# An antibody Fv against a helix-turn-helix protein

The surface covered by this antibody spanned several helices and adjoining loops of a DNA-binding helix-turn-helix protein from Peptoniphilus, mixing nonpolar side chains with charges of both signs. All structures and binding outcomes described here were computed predictions, not measurements.

Target sequence: MLKNNILEIRKKKGITQKQIANAVGTTPQFISKLELGISNPSLTKAFEISRFLECGVEELYSFEDDK

Starting antibody: VH: EVQLVQSGAEVKKPGASVKVSCKASGYTPTYLRMHWVRQAPGQGLEWIGGIFTRFNFIVYRRKFQGRVTMTADTSTSTVYMELSSLRSEDTAVYYCARKHERRGFAVWGQGTLVTVSS VL: DVQVTQSPSSLSASVGDRVTITCRSSQSLAFGGGRNELSWYLHKPGKAPQLLIYEASNRASGVPDRFSGSGSGTDFTLTISSLQPEDFATYYCMQHDPFPLTFGQGTKVEIK

Predicted starting complex, target first:
């Protein structure tokens, strides 16, 4: 199962949804949808967010096995 | 490798502004993540803020908010820090430093002494 | 804001001594992959600061083997295994995630 860690990472770094949105050219609502798991980013957008947050894409999005 | 060359020392009166430049030379990536740090006489290192040129993202330490402006000219690989409404306690050596991803500040400019005196 | 506090504020040591400097963070600096967002710097008067250690334990390029970093979470240590005359300097830890980035107050190492 694909798990996103955007909320956890950005809060630890002290970064707002608006700051991410402005940095990668989108809206705070889109970032909110990503955090809620309602939407998935394109691969390009995922990498842009990871570079902005100074983390790996695999730290931002991880695949967890279902039990 | 990347070198950071800063503009020369400045002497200013209280209330004036100073603009310090920091030029990256040698082999440089297209985008820079640059920070400014100062050290006043007898004091420790103090982070002022940073500018991430790829993301047009700028962050300032709160105590400098409203007095500091950071800008970049990507065509010349140069970043600038302007500090306004100078006070005597702003006398310090100002450094630019480049952060490469998660590695802290690996490359530093030579420092720029800014002296604020009557 | 994350505060980082160094101990001691200063120390005197002889050439050849083992020197230990600690840095304590007001909140955990550990990140999801187990890495720690803490770095150590050496600063001599009239010179730019020099990166010694990044991610708590990785020696920067060109830094002698006598320098090592350890610790995780909130408690970190810089060790100089055999102090050399050129190691007289002030040492700073810095946390670099979250903003604002914050330095410890510094530890002055005097050779005696």
């Amino acid at each position: 199962m694909l798990k996103n860690n955007i909320l956890e990472i950005r809060k630890k770094k002290g970064i707002t949804q608006k700051q991410i949105a402005n940095a990668v050219g989108t809206t705070p609502q889109f970032i909110s949808k990503l955090e809620l798991g309602i939407s998935n980013p394109s691969l390009t957008k995922a990498f842009e967010i990871s570079r902005f947050l100074e983390c790996g894409v695999e730290e931002l999005y991880s695949f967890e096995d279902d039990k | 490798e990347v070198q950071l060359v800063q503009s020369g020392a400045e002497v200013k009166k209280p209330g004036a502004s100073v603009k310090v430049s920091c030029k990256a030379s040698g082999y440089t990536p297209t985008y820079l993540r640059m920070h400014w740090v100062r050290q006043a006489p007898g004091q420790g290192l103090e982070w002022i803020g940073g500018i991430f040129t790829r993301f047009n993202f700028i962050v300032y330490r709160r105590k400098f908010q409203g007095r500091v402006t950071m800008t970049a000219d990507t065509s010349t690989s140069t970043v600038y820090m302007e500090l306004s409404s100078l006070r005597s306690e702003d006398t310090a050596v100002y450094y630019c430093a480049r952060k490469h991803e998660r590695r802290g500040f690996a490359v530093w400019g030579q420092g720029t002494l800014v002296t604020v005196s009557s | 804001d994350v505060q980082v506090t160094q101990s001691p504020s200063s120390l005197s040591a002889s050439v050849g001594d083992r020197v230990t400097i600690t840095c304590r963070s007001s909140q955990s600096l550990a990140f999801g992959g187990g890495r720690n967002e803490l770095s150590w710097y050496l600063h001599k008067p009239g010179k730019a600061p020099q990166l010694l250690i990044y991610e708590a334990s990785n020696r920067a390029s060109g830094v002698p083997d006598r320098f090592s970093g350890s610790g995780s979470g909130t408690d970190f240590t810089l060790t100089i295994s055999s102090l050399q005359p050129e190691d007289f300097a002030t040492y700073y830890c810095m946390q670099h995630d979250p903003f604002p980035l914050t330095f410890g107050q510094g530890t002055k190492v005097e050779i005696k």

Numbering is sequential along each chain. Antibody residues are marked heavy or light, and all others belong to the target.

Initially, heavy F55 and F57 lay against target F52, while heavy R33 and K99 formed salt bridges with E54. The light chain covered K12, K13 and E59. Each trial modified the parent, the best design up to that point.

## The third loops and their neighbors

Trial 1 combined E to R at heavy position 101 (CDR-H3) with P to S at light position 98 (CDR-L3), giving a better predicted binder. Serine kept proline's contact with K13 and added a hydrogen bond to the K12 backbone. Arginine sat near the like-charged R51 but removed an acid from the vicinity of E54, whose backbone gained a hydrogen bond from heavy R102. Either mutation may have helped, and both were carried forward.

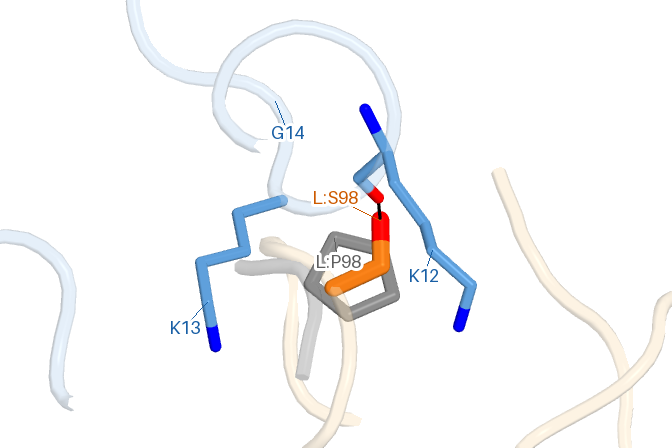
P to S at light position 98, with the old side chain gray, the new one orange, and target K12, K13 and G14 blue. Only one of the repeated predictions is pictured each time, with dashes for its possible hydrogen bonds; the text follows the consensus of the predictions, so the two can differ.

In trial 2, R to Q at heavy position 101 and Q to W at light position 27 (CDR-L1) were computed to be unfavorable. Glutamine relieved the charge opposition with R51 but only grazed E54, and tryptophan remained marginal to K12. Light F31 lost its packing against K13, a possible source of the penalty.

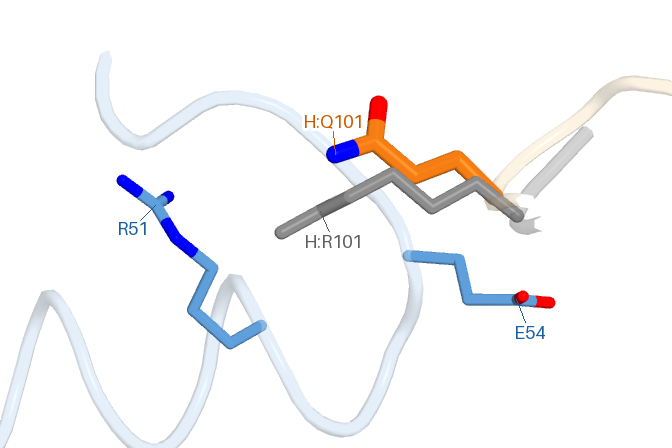
R to Q at heavy position 101, near target R51 and E54.

## CDR-H2 and the light-chain loops

Trial 3, N to F at heavy position 56 (CDR-H2) with S to H at light position 28 (CDR-L1), produced a poorer predicted binder. Neither ring found a new partner. Meanwhile, light A30 lost its backbone hydrogen bond to K12 and light F31 withdrew from K13 and C55, suggesting a disturbed CDR-L1.

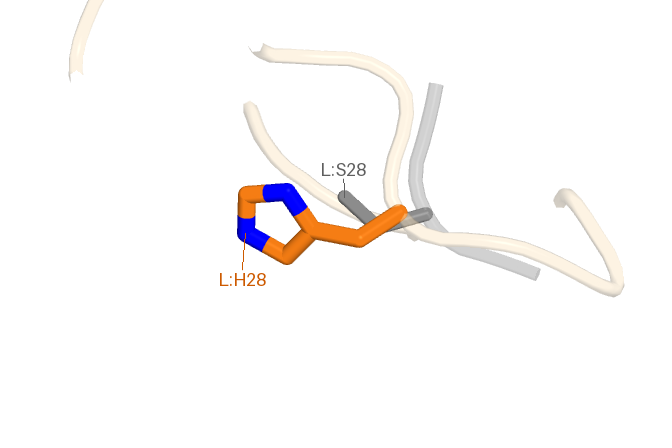
S to H at light position 28, with no target residue close enough to draw.

Changing F to Y at heavy position 57 in trial 4 was computed to be unfavorable. Phenylalanine had rested against target Q19 and F52, whereas tyrosine kept only the latter. Hydrogen bonds involving K12 and E54 also disappeared, so accommodating the hydroxyl may have shifted the wider interface.

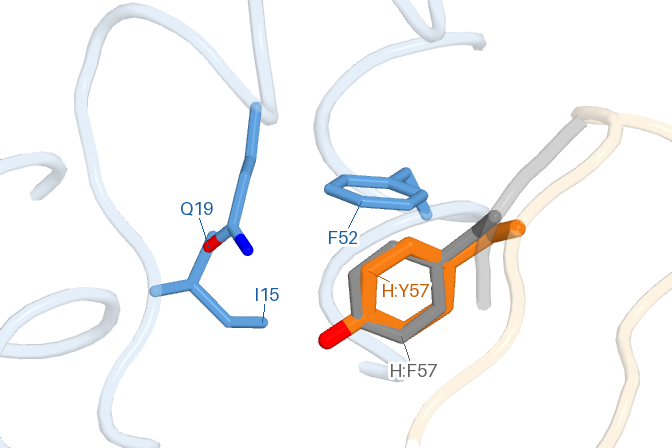
F to Y at heavy position 57, beside target I15, Q19 and F52.

Trial 5 tested Q to W at light position 27 alone and yielded a poorer predicted binder. Both side chains merely brushed K12, and light F31 lost contact with E59. The added bulk apparently bought no useful packing at this edge.

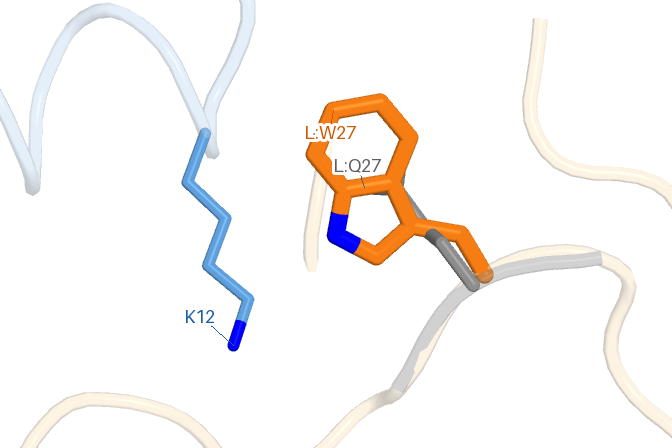
Q to W at light position 27, near target K12.

S to W at light position 28 and L to E at light position 29, paired in trial 6, were computed to be unfavorable. The backbone hydrogen bond from light position 28 to K12 survived, and light E37 and D97 gained salt bridges with K13. However, light F31 came away from K13, C55 and E59, a loss that probably outweighed the new ion pairs.

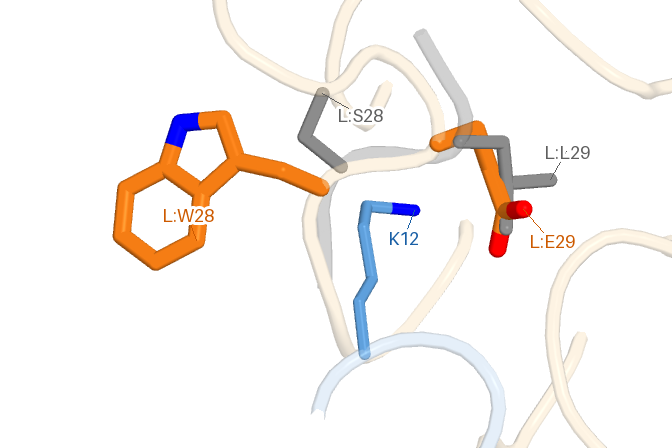
S to W at light position 28 and L to E at light position 29, with target K12.

Trial 7 changed F to D at light position 99 (CDR-L3), and the result was a poorer predicted binder. Phenylalanine had covered I15 while its backbone hydrogen-bonded to that of K13. Aspartate touched K13 but made neither interaction, and CDR-L1 lost backbone bonds to K12. A small charged group seemed ill suited to the nonpolar I15.

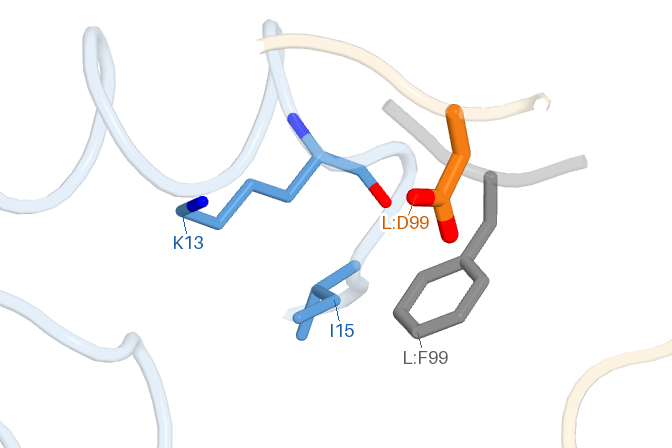
F to D at light position 99, beside target K13 and I15.

In trial 8, F to R at heavy position 55 and F to D at heavy position 57 gave a far poorer predicted binder. Together, the CDR-H2 rings had covered target Q19, A23, R51 and F52. The variant could not be placed reliably, so its contacts were unknown, but replacing both rings with charges plausibly removed a hydrophobic anchor.

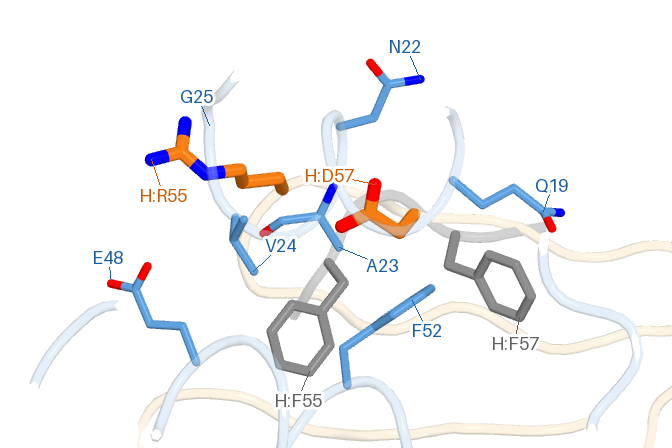
F to R at heavy position 55 and F to D at heavy position 57, with target residues including Q19, A23 and F52.

Trial 9, A to L at light position 30, was computed to be roughly neutral, and the parent was kept. This CDR-L1 residue bonded to K12 through its backbone, which leucine supplied just as alanine had.

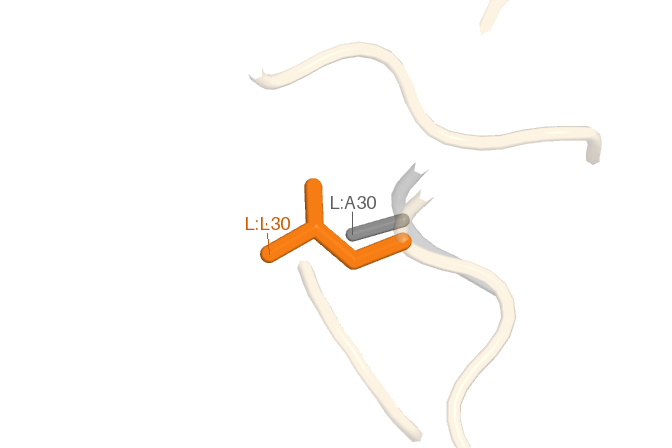
A to L at light position 30, with no target residue within drawing range.

With F to V at heavy position 57, trial 10 produced a far poorer predicted binder. Its pose was too uncertain to interpret. The short, branched valine probably could not span target Q19 and F52 as the ring had.

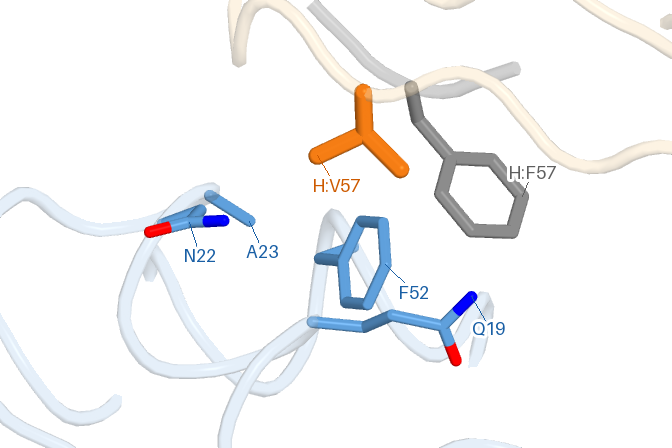
F to V at heavy position 57, with target Q19, N22, A23 and F52.

Trial 11 joined F to W at heavy position 57 with G to S at light position 32 (CDR-L1) and was computed to be unfavorable. Serine fitted more closely against E59, but tryptophan, like tyrosine, held target F52 while losing Q19. That recurring loss suggested a preference for phenylalanine's shape, although serine's effect was not isolated.

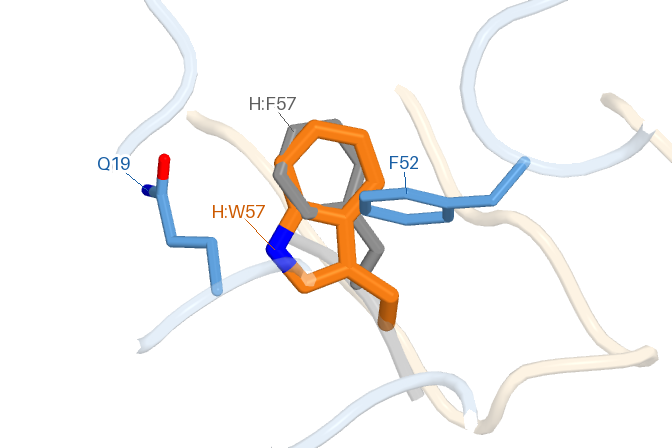
F to W at heavy position 57, beside target Q19 and F52.

In trial 12, S to Q at light position 98 made a poorer predicted binder. Glutamine preserved serine's interactions and added packing against K12, so local contacts did not explain the result. Farther away, heavy R102 lost its hydrogen bond to the E54 backbone.

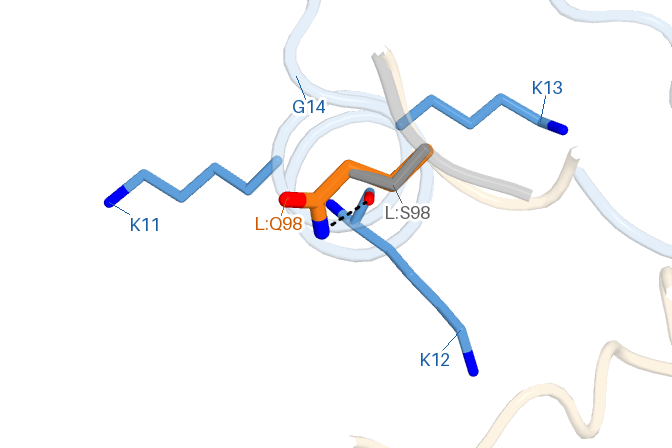
S to Q at light position 98, alongside target K11, K12, K13 and G14.

Trial 13 paired D to L at light position 97 with F to Y at light position 99, a combination computed to be favorable. Leucine traded a salt bridge with K12 for packing against it, and light F31 also reached K12 while releasing E59. Tyrosine preserved the K13 backbone bond and I15 contact. Lysine's long hydrocarbon stem may have suited a nonpolar neighbor, though neither CDR-L3 mutation was tested alone. Both entered the parent.

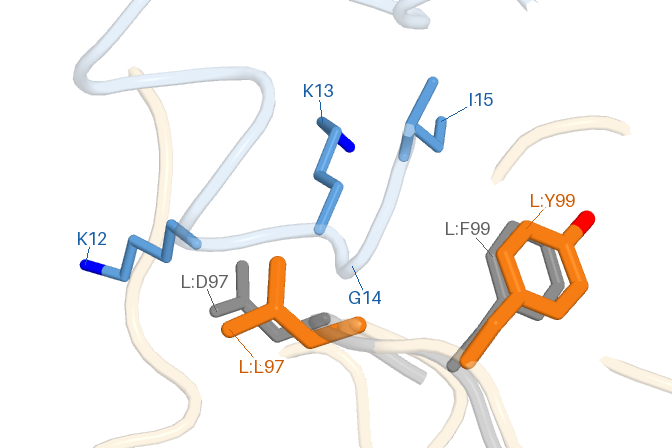
D to L at light position 97 and F to Y at light position 99, with target K12, K13, G14 and I15.

## The surface around target N22, R51 and E59

R to N at heavy position 54 and N to D at heavy position 56, both in CDR-H2, gave a poorer predicted binder in trial 14. Asparagine removed a positive charge near R51 but found no stable partner, while heavy position 56 lost the backbone hydrogen bond that this parent made to N22. New contacts by heavy R33 and heavy F52 apparently did not compensate.

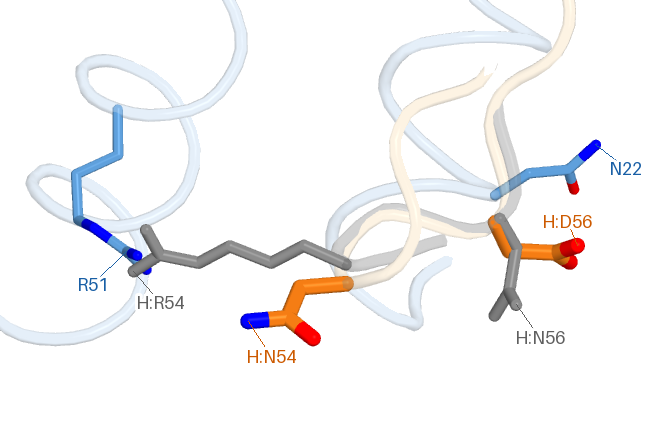
R to N at heavy position 54 and N to D at heavy position 56, near target N22 and R51.

Trial 15 combined R to S at heavy position 101 with R to K at light position 35 (CDR-L1), leaving predicted binding about unchanged and the parent in place. In that parent, heavy R101 only skimmed E54 and C55, and light R35 only skimmed E59. Serine stayed peripheral and lysine made no lasting contact, so there was probably little to lose.

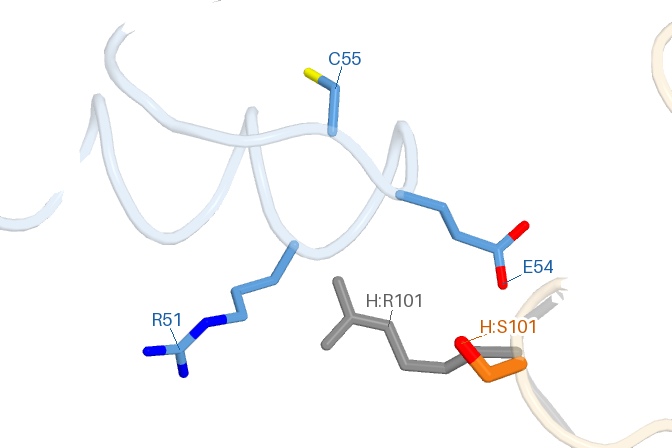
R to S at heavy position 101, near target R51, E54 and C55.

In trial 16, F to R at heavy position 55 with G to A at light position 33 (CDR-L1) was computed to be unfavorable. Arginine touched A23 and hydrogen-bonded to its backbone but gave up the ring's packing against target R51 and F52. Alanine, like glycine, scarcely reached E59, making the lost ring the likelier cause.

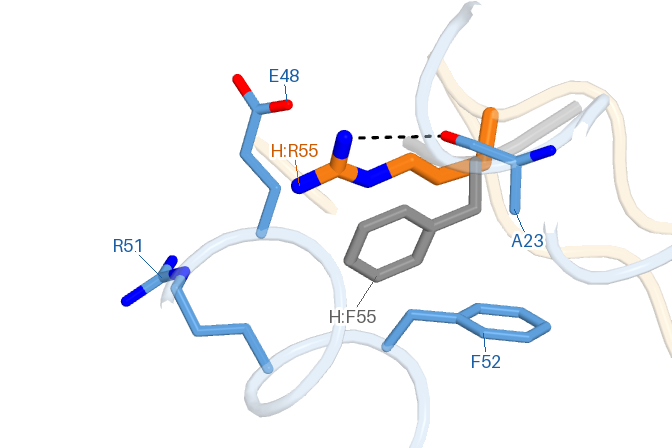
F to R at heavy position 55, among target A23, E48, R51 and F52.

Trial 17, R to Y at heavy position 54, yielded a poorer predicted binder. Tyrosine replaced a like-charge encounter with packing against R51, and heavy R101 gained a hydrogen bond to the C55 backbone. Heavy N56 lost its bond to N22, but the contacts overall offered no clear explanation.

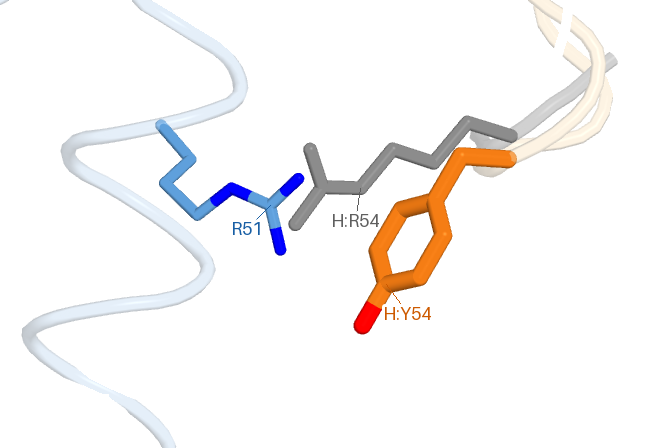
R to Y at heavy position 54, beside target R51.

Trial 18 changed Y to D at heavy position 31 (CDR-H1) and was computed to be favorable. Tyrosine had made no consistent contact, whereas aspartate formed a salt bridge with R51. Heavy R33 bonded to the R51 backbone, heavy F52 met target F52, and heavy F55 reached V24, although the N22 bond was again lost. Charge pairing probably helped seat the heavy chain, and the mutation was kept.

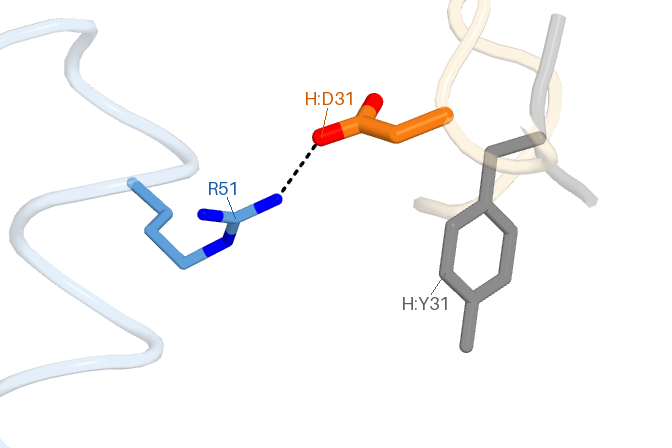
Y to D at heavy position 31, near target R51, with the old binder laid onto the new pose.

## The interface as a whole

The design from trial 18 was the best overall, a far better predicted binder than the start, with a confidently modelled interface. It had acquired heavy D31 and R101 and light L97, S98 and Y99.

Final antibody: VH: EVQLVQSGAEVKKPGASVKVSCKASGYTPTDLRMHWVRQAPGQGLEWIGGIFTRFNFIVYRRKFQGRVTMTADTSTSTVYMELSSLRSEDTAVYYCARKHRRRGFAVWGQGTLVTVSS VL: DVQVTQSPSSLSASVGDRVTITCRSSQSLAFGGGRNELSWYLHKPGKAPQLLIYEASNRASGVPDRFSGSGSGTDFTLTISSLQPEDFATYYCMQHLSYPLTFGQGTKVEIK

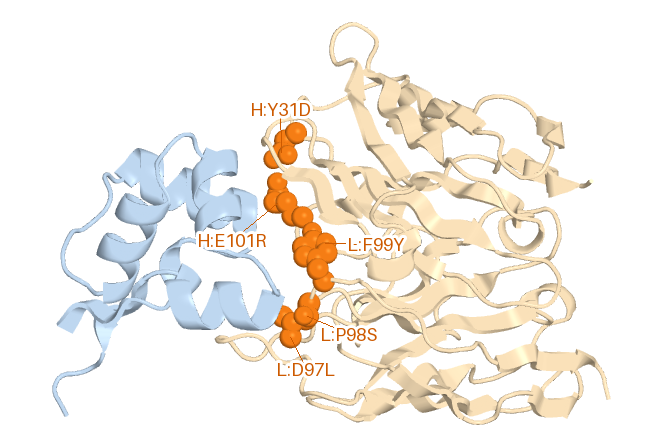
The final complex, with the target pale blue, the binder pale orange, and side chains that differ from the start as orange spheres.

The predictions favored phenylalanines at heavy positions 55 and 57 over the patch around target F52. Complementary charges surrounded them: an acid at heavy position 31 for R51 and, in positions never varied, heavy R33 and K99 for E54. On the light chain, they favored an aromatic ring at position 99 against I15 and, within paired mutations, a small hydrogen-bonding residue at 98 and a nonpolar one at 97. Light F31 lay across I9, K13 and C55, and erosion of its packing often accompanied poorer predicted binding.

The predictions argued against exchanging the contacting rings for small or charged side chains, enlarging heavy F57 or light S98, and adding bulky rings at light positions 27 and 28. Removing the like charge at heavy position 54 did not help in either trial, whereas giving R51 an acidic partner at heavy position 31 did.